Scientist: Which surface of this PilZ domain-containing protein does the minibinder cover?

Target: MDFNIQLPDDEERLRKAFRTKVPGLTARFPGLNLVLDVADLSATGLAVLDKSGRFIEKETHEVELLIKDRLFLGGATAMCMRVHDNGVVGLNFVDLDRQRQIKLDKLVLEVQKRLIALRKKKREQG

Starting binder: PSEKEIKKELKKIFEELRKEFLKEFKKKGVSLDIVDEFEFYYEELMSQIAYEPPSELLNAGIILFSYFAKKI

Colleague: Mainly two helices and the loop following the first. The target's L14 and F18 form a hydrophobic patch, met by the binder's second and third helices. Binder F40 lies against target L115 and I116, while acidic binder residues face target R119, K120 and R123. All structures and binding changes here are computed, not measured.

Scientist: Taking the starting design as the current lead, is L32E with E37D and E52R an improvement?

Colleague: No, it's a large predicted step backward. In the lead, binder L32 touches target R123, E37 touches target I116, and E52 forms a salt bridge with target R19. The variant has no reliable placement. Reversing the charge at 52 could cause repulsion, but that mutation isn't isolated.

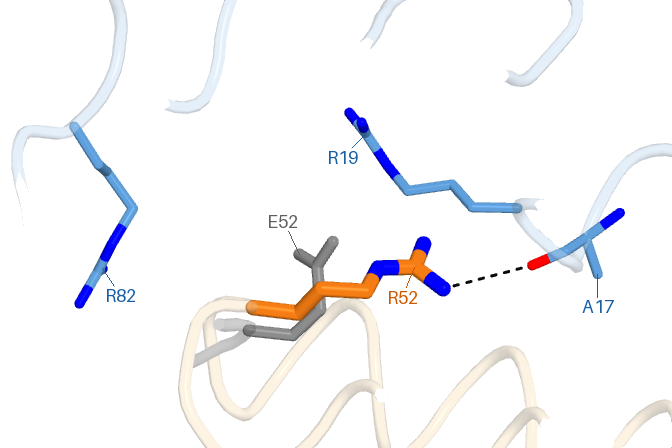
E52R beside target A17, R19 and R82, with the old side chain gray, the new one orange and target residues blue. In every panel, a dashed line is a polar contact in that particular model; only those that persist from model to model count as bonds in the text.

Scientist: Gain, loss or no change from D33N, D36E and L45M?

Colleague: A large predicted loss. Binder D33 and D36 normally pair with target K120 and R123, and binder L45 meets target F18. With all three altered, the binding arrangement becomes uncertain, and no single mutation can be blamed.

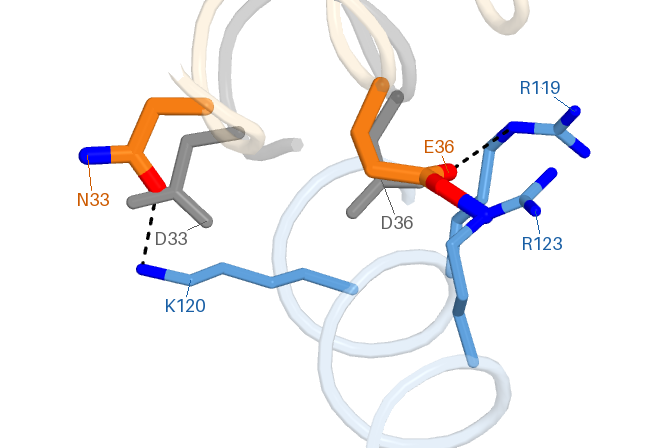
D36E and D33N near target R119, K120 and R123.

Scientist: How does E39R with E44I and E52W compare with the current lead?

Colleague: It falls far short in predicted affinity, with no dependable complex. The binder gives up glutamates contacting target R119, F18 and R19, respectively. Losing negative charge near arginines plausibly contributes.

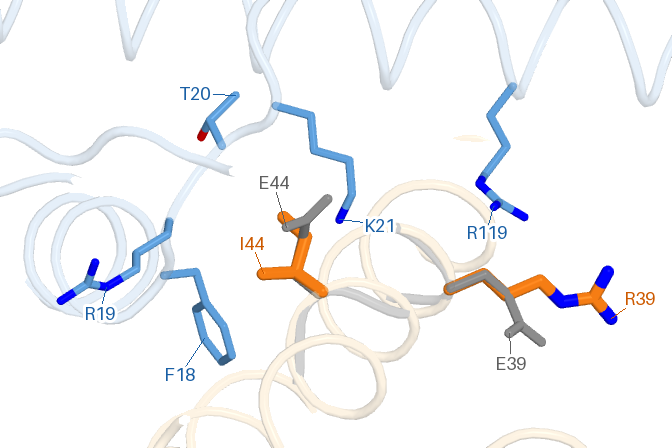
E44I and E39R, overlaid on the earlier design's pose, with target F18, R19 and R119.

Scientist: Is the D36Q version a better binder?

Colleague: No, it's predicted to be much poorer, and its position on the target is unresolved. Glutamine is longer than aspartate and neutral, so it cannot keep the salt bridge to target R123. That suggests the short, charged side chain matters.

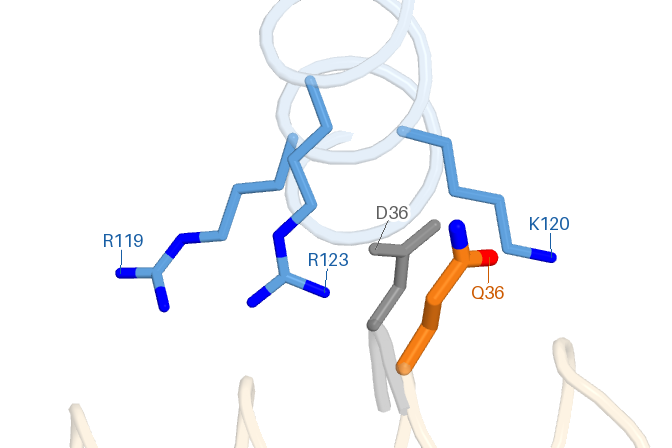
D36Q beside target R119, K120 and R123.

Scientist: Should E44Y enhance or reduce affinity?

Colleague: It's expected to reduce it. Binder E44, on the second helix, rests against target F18. A bulky ring may fit that space poorly, though the variant's placement is too uncertain to tell.

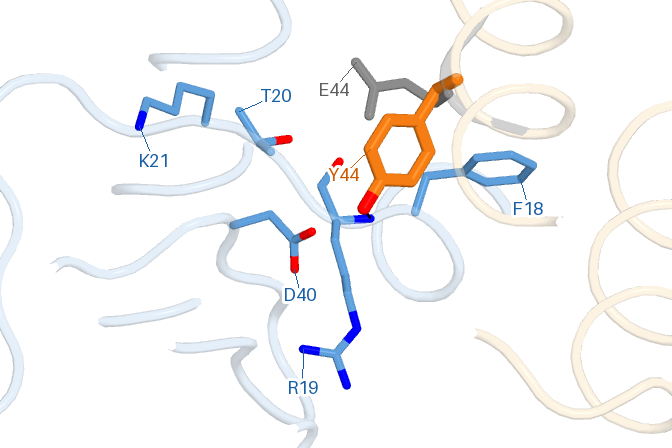
E44Y with target F18, R19, T20 and K21.

Scientist: Is binding lower or higher after E39D?

Colleague: Neither; the prediction is essentially the same. Both acids lie against target R119, so the shorter one seems sufficient. Binder D33 adds a salt bridge to target R123, but the starting design remains the lead.

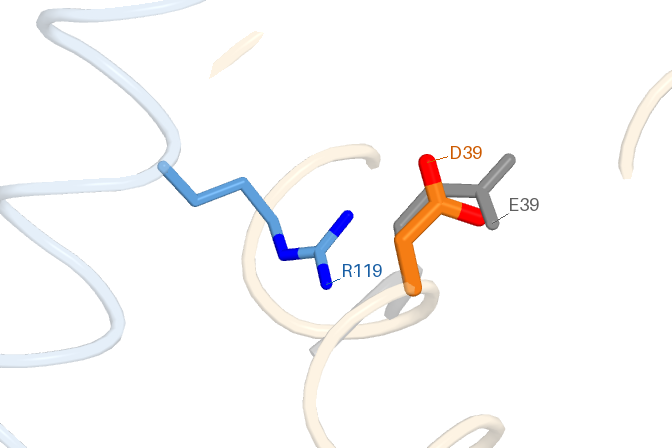
E39D next to target R119.

Scientist: Does Y41R improve on the current lead?

Colleague: No, it's a modelled step backward. Arginine keeps tyrosine's contacts with target L14 and F18 and its hydrogen bond to target Q112, but loses target R15. Binder E44 gains a hydrogen bond to target T20. This largely hydrophobic spot probably prefers a ring to a positive charge.

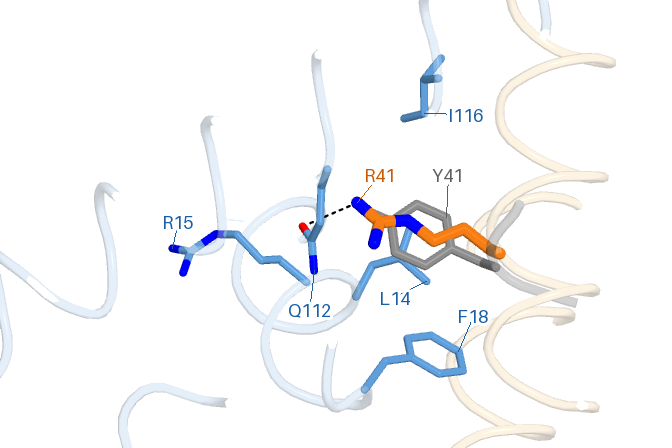
Y41R among target L14, R15, F18 and Q112.

Scientist: Does A60L bring a gain, a loss or no change?

Colleague: A predicted gain, making this the current lead. On the binder's third helix, alanine touches only target F18, whereas leucine also reaches target A17. Fuller hydrophobic packing apparently outweighs losing binder Y51's backbone hydrogen bond to target H84.

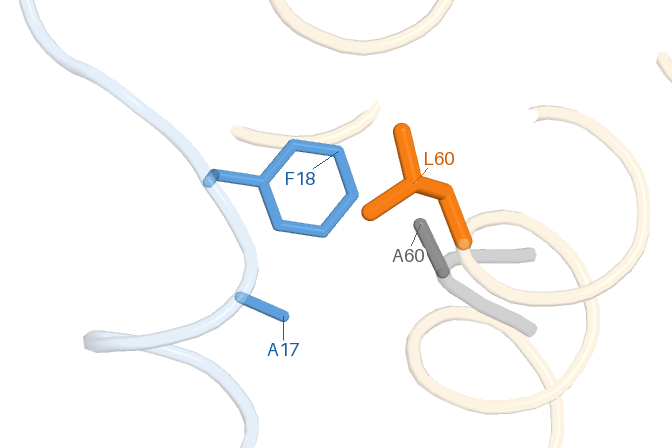
A60L beside target A17 and F18.

Scientist: How does F40Y compare with that lead?

Colleague: It matches it closely in predicted affinity and isn't kept. The ring still meets target Q112, L115 and I116, adding a hydrogen bond to target T20, and binder Y51 regains its bond to target H84. However, binder Y41 loses its bond to target Q112 and binder E44 leaves target F18, so the changes may cancel.

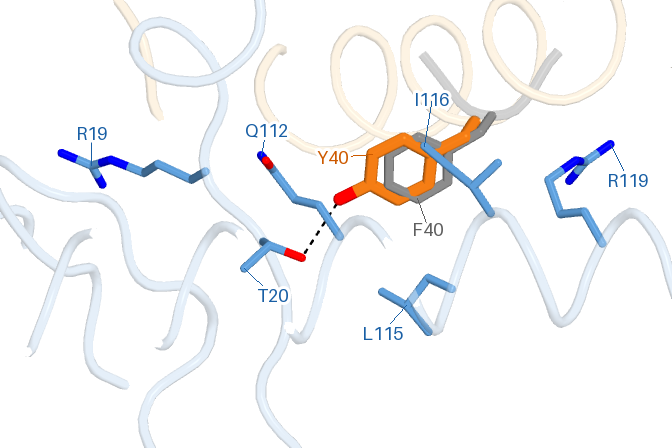
F40Y with target T20, Q112, L115 and I116.

Scientist: Do E37Q, F40E and Y67F make a better binder?

Colleague: No, a poorer one by prediction. Binder Q37 now hydrogen-bonds to target E11, binder E44 bonds to target T20, and binder F67 keeps tyrosine's contacts. Binder E40 gains a salt bridge to target R119 but leaves target Q112. Losing that ring may cost more than the polar contacts return, although the mutations aren't separated.

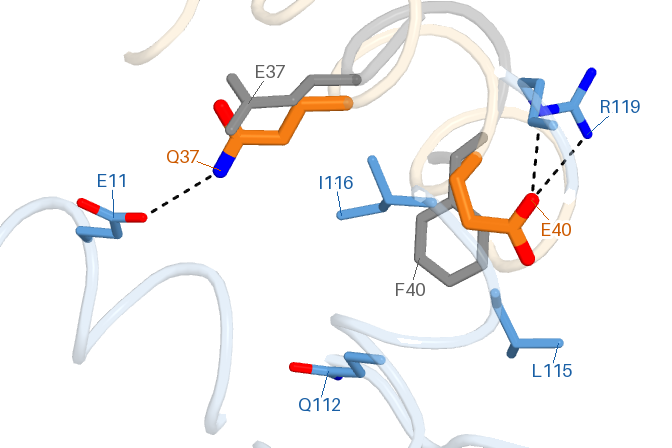
F40E and E37Q near target E11, L115, I116 and R119.

Scientist: Is L32S with D36N and F68L affinity-enhancing or affinity-reducing?

Colleague: Expected to be strongly reducing, with no trustworthy docking. The binder loses a charge paired with target R123 and shrinks side chains touching target R123 and L14. The D36Q result makes D36N a suspect, but all three could contribute.

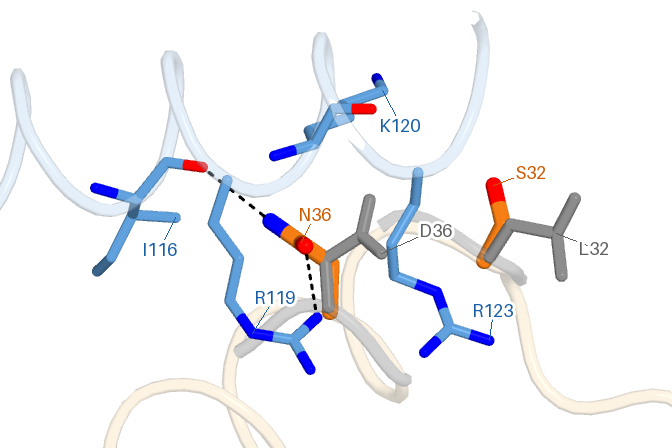
D36N and L32S near target R119, K120 and R123.

Scientist: Does F40S leave binding lower or higher?

Colleague: Much lower in the prediction, which no longer settles on a complex. Small, polar serine presumably cannot replace the ring covering target Q112, L115 and I116.

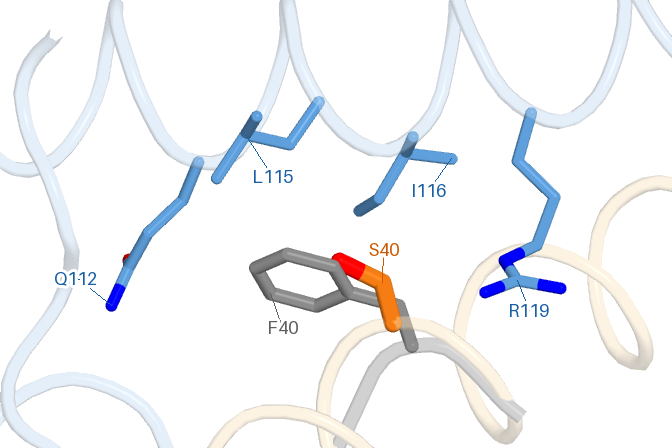
F40S beside target Q112, L115 and I116.

Scientist: Is the design with E44W, Y51N and L60V an improvement?

Colleague: No, it's a major predicted setback. In the lead, binder E44 and L60 both touch target F18, while binder Y51 hydrogen-bonds to target D40. Reshaping the packing around target F18 might be responsible, but the new contacts can't be read reliably.

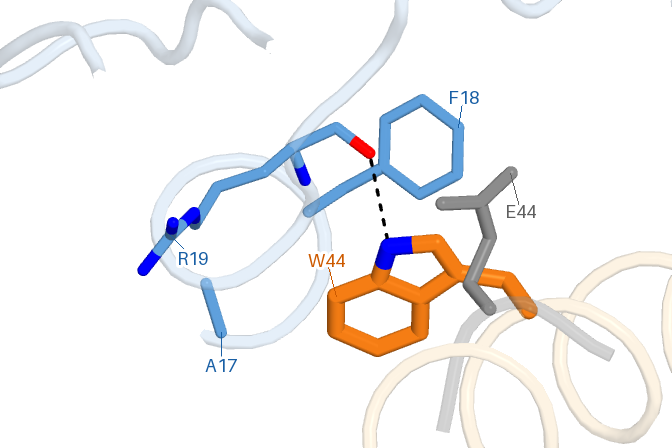
E44W with target A17, F18 and R19.

Scientist: Gain, loss or no change from E37M?

Colleague: A computed gain, and it joins A60L in the current lead. Binder E37 touches target I116 but sits near the similarly charged target E11. Methionine gives up the first contact and rests against E11, probably relieving repulsion. Binder Y51's backbone bond to target H84 also returns.

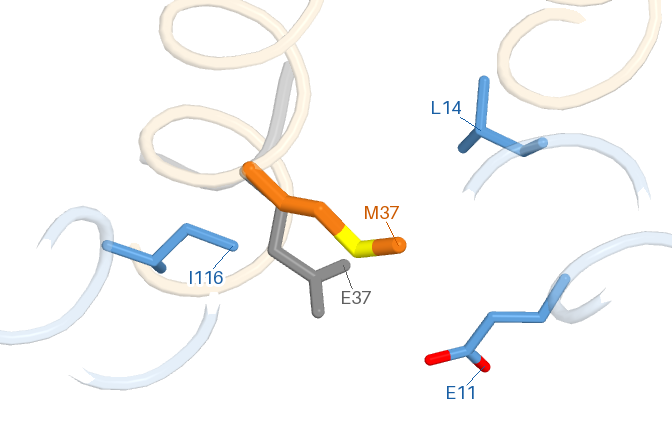
E37M near target E11, L14 and I116.

Scientist: How does I49T compare in affinity?

Colleague: It's predicted to match the lead closely and isn't adopted. Neither side chain at this second-helix position makes lasting contact with the target.

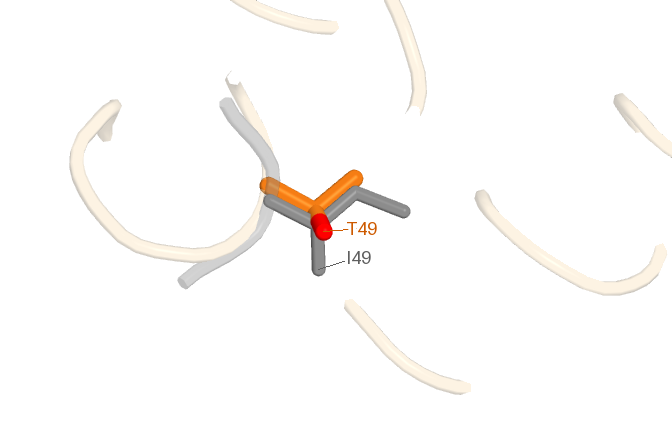
I49T, with no target residue close enough to draw.

Scientist: Is the version with E15K, E24Q and I49T a better binder?

Colleague: No, it's predicted to be far poorer, with no credible placement. Binder E15 and E24 sit on the first helix and, like I49, lack steady target contacts in the lead. The contacts don't explain this result.

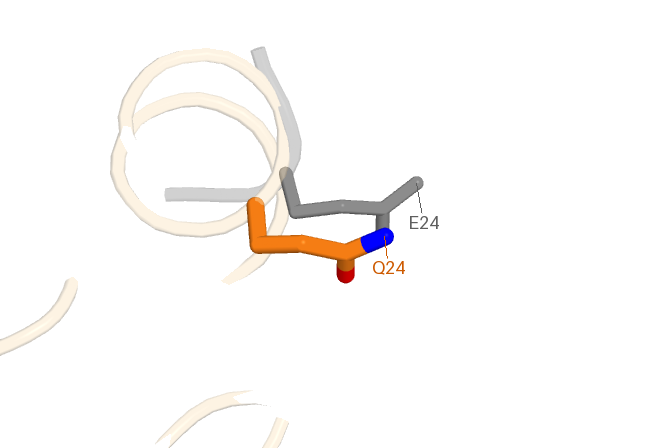
E24Q overlaid on the earlier design's pose, with no target residue near enough to show.

Scientist: Should E15K, E24Q and Y41F enhance or reduce affinity?

Colleague: They're expected to enhance it, and all three enter the current lead. Binder F41 retains contact with target L14, R15, F18 and Q112 without tyrosine's hydrogen bond, so that bond appears dispensable. Binder K15 and Q24 don't consistently touch the target. A more hydrophobic ring may help, but the credit can't be assigned.

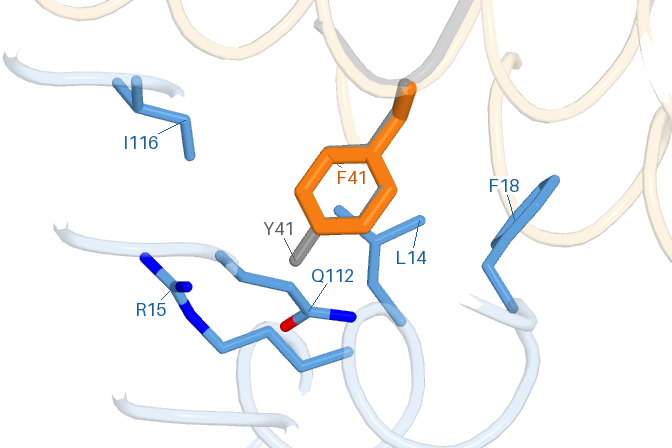
Y41F among target L14, R15, F18 and Q112.

Scientist: Is binding lower or higher after L64M?

Colleague: Essentially the same as modelled, so leucine stays. Methionine keeps target F18 and also reaches target L14, while binder I63 picks up target R13. Extra contacts don't necessarily improve a design.

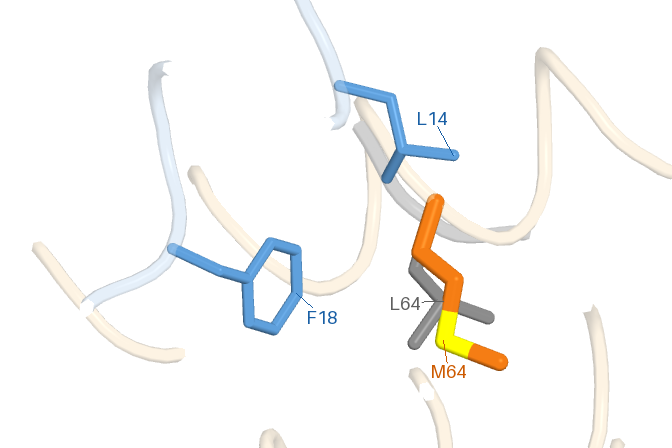
L64M beside target L14 and F18.

Scientist: Which design is best overall?

Colleague: The one carrying E15K, E24Q, E37M, Y41F and A60L. It's predicted to bind far better than the start, with a confidently modelled interface.

Its sequence: PSEKEIKKELKKIFKELRKEFLKQFKKKGVSLDIVDMFEFFYEELMSQIAYEPPSELLNLGIILFSYFAKKI

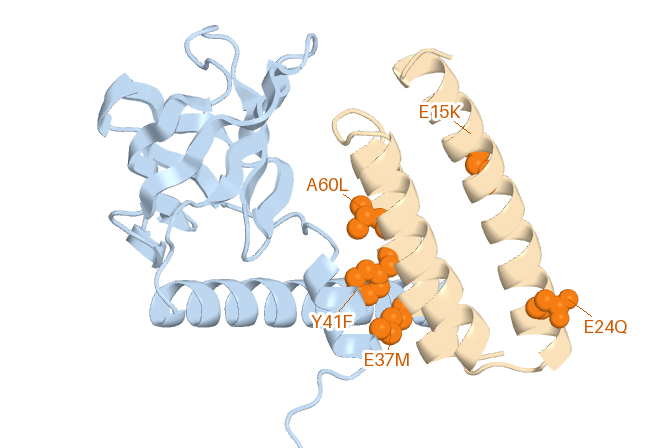
The whole final complex, with the target pale blue, the binder pale orange and side chains differing from the start as orange spheres.

Scientist: What does this target want from a binder?

Colleague: The predictions favor a hydrophobic center with complementary charges around it. On the binder, that means aromatic rings at 40, against target L115 and I116, and at 41, against target L14 and F18. Leucine beats alanine at 60, joining binder L45, I63, L64, Y67 and F68 around the L14 and F18 patch. At 37, neutral methionine is preferred to glutamate beside target E11.

At the edges, they favor keeping binder D36 opposite target R123. Binder D33, E52 and K70 also form salt bridges, though their individual value is untested. They argue against serine at 40, arginine at 41, a bulky ring at 44 and neutralizing 36, and they caution that combined mutations can be costly even at positions without steady target contacts.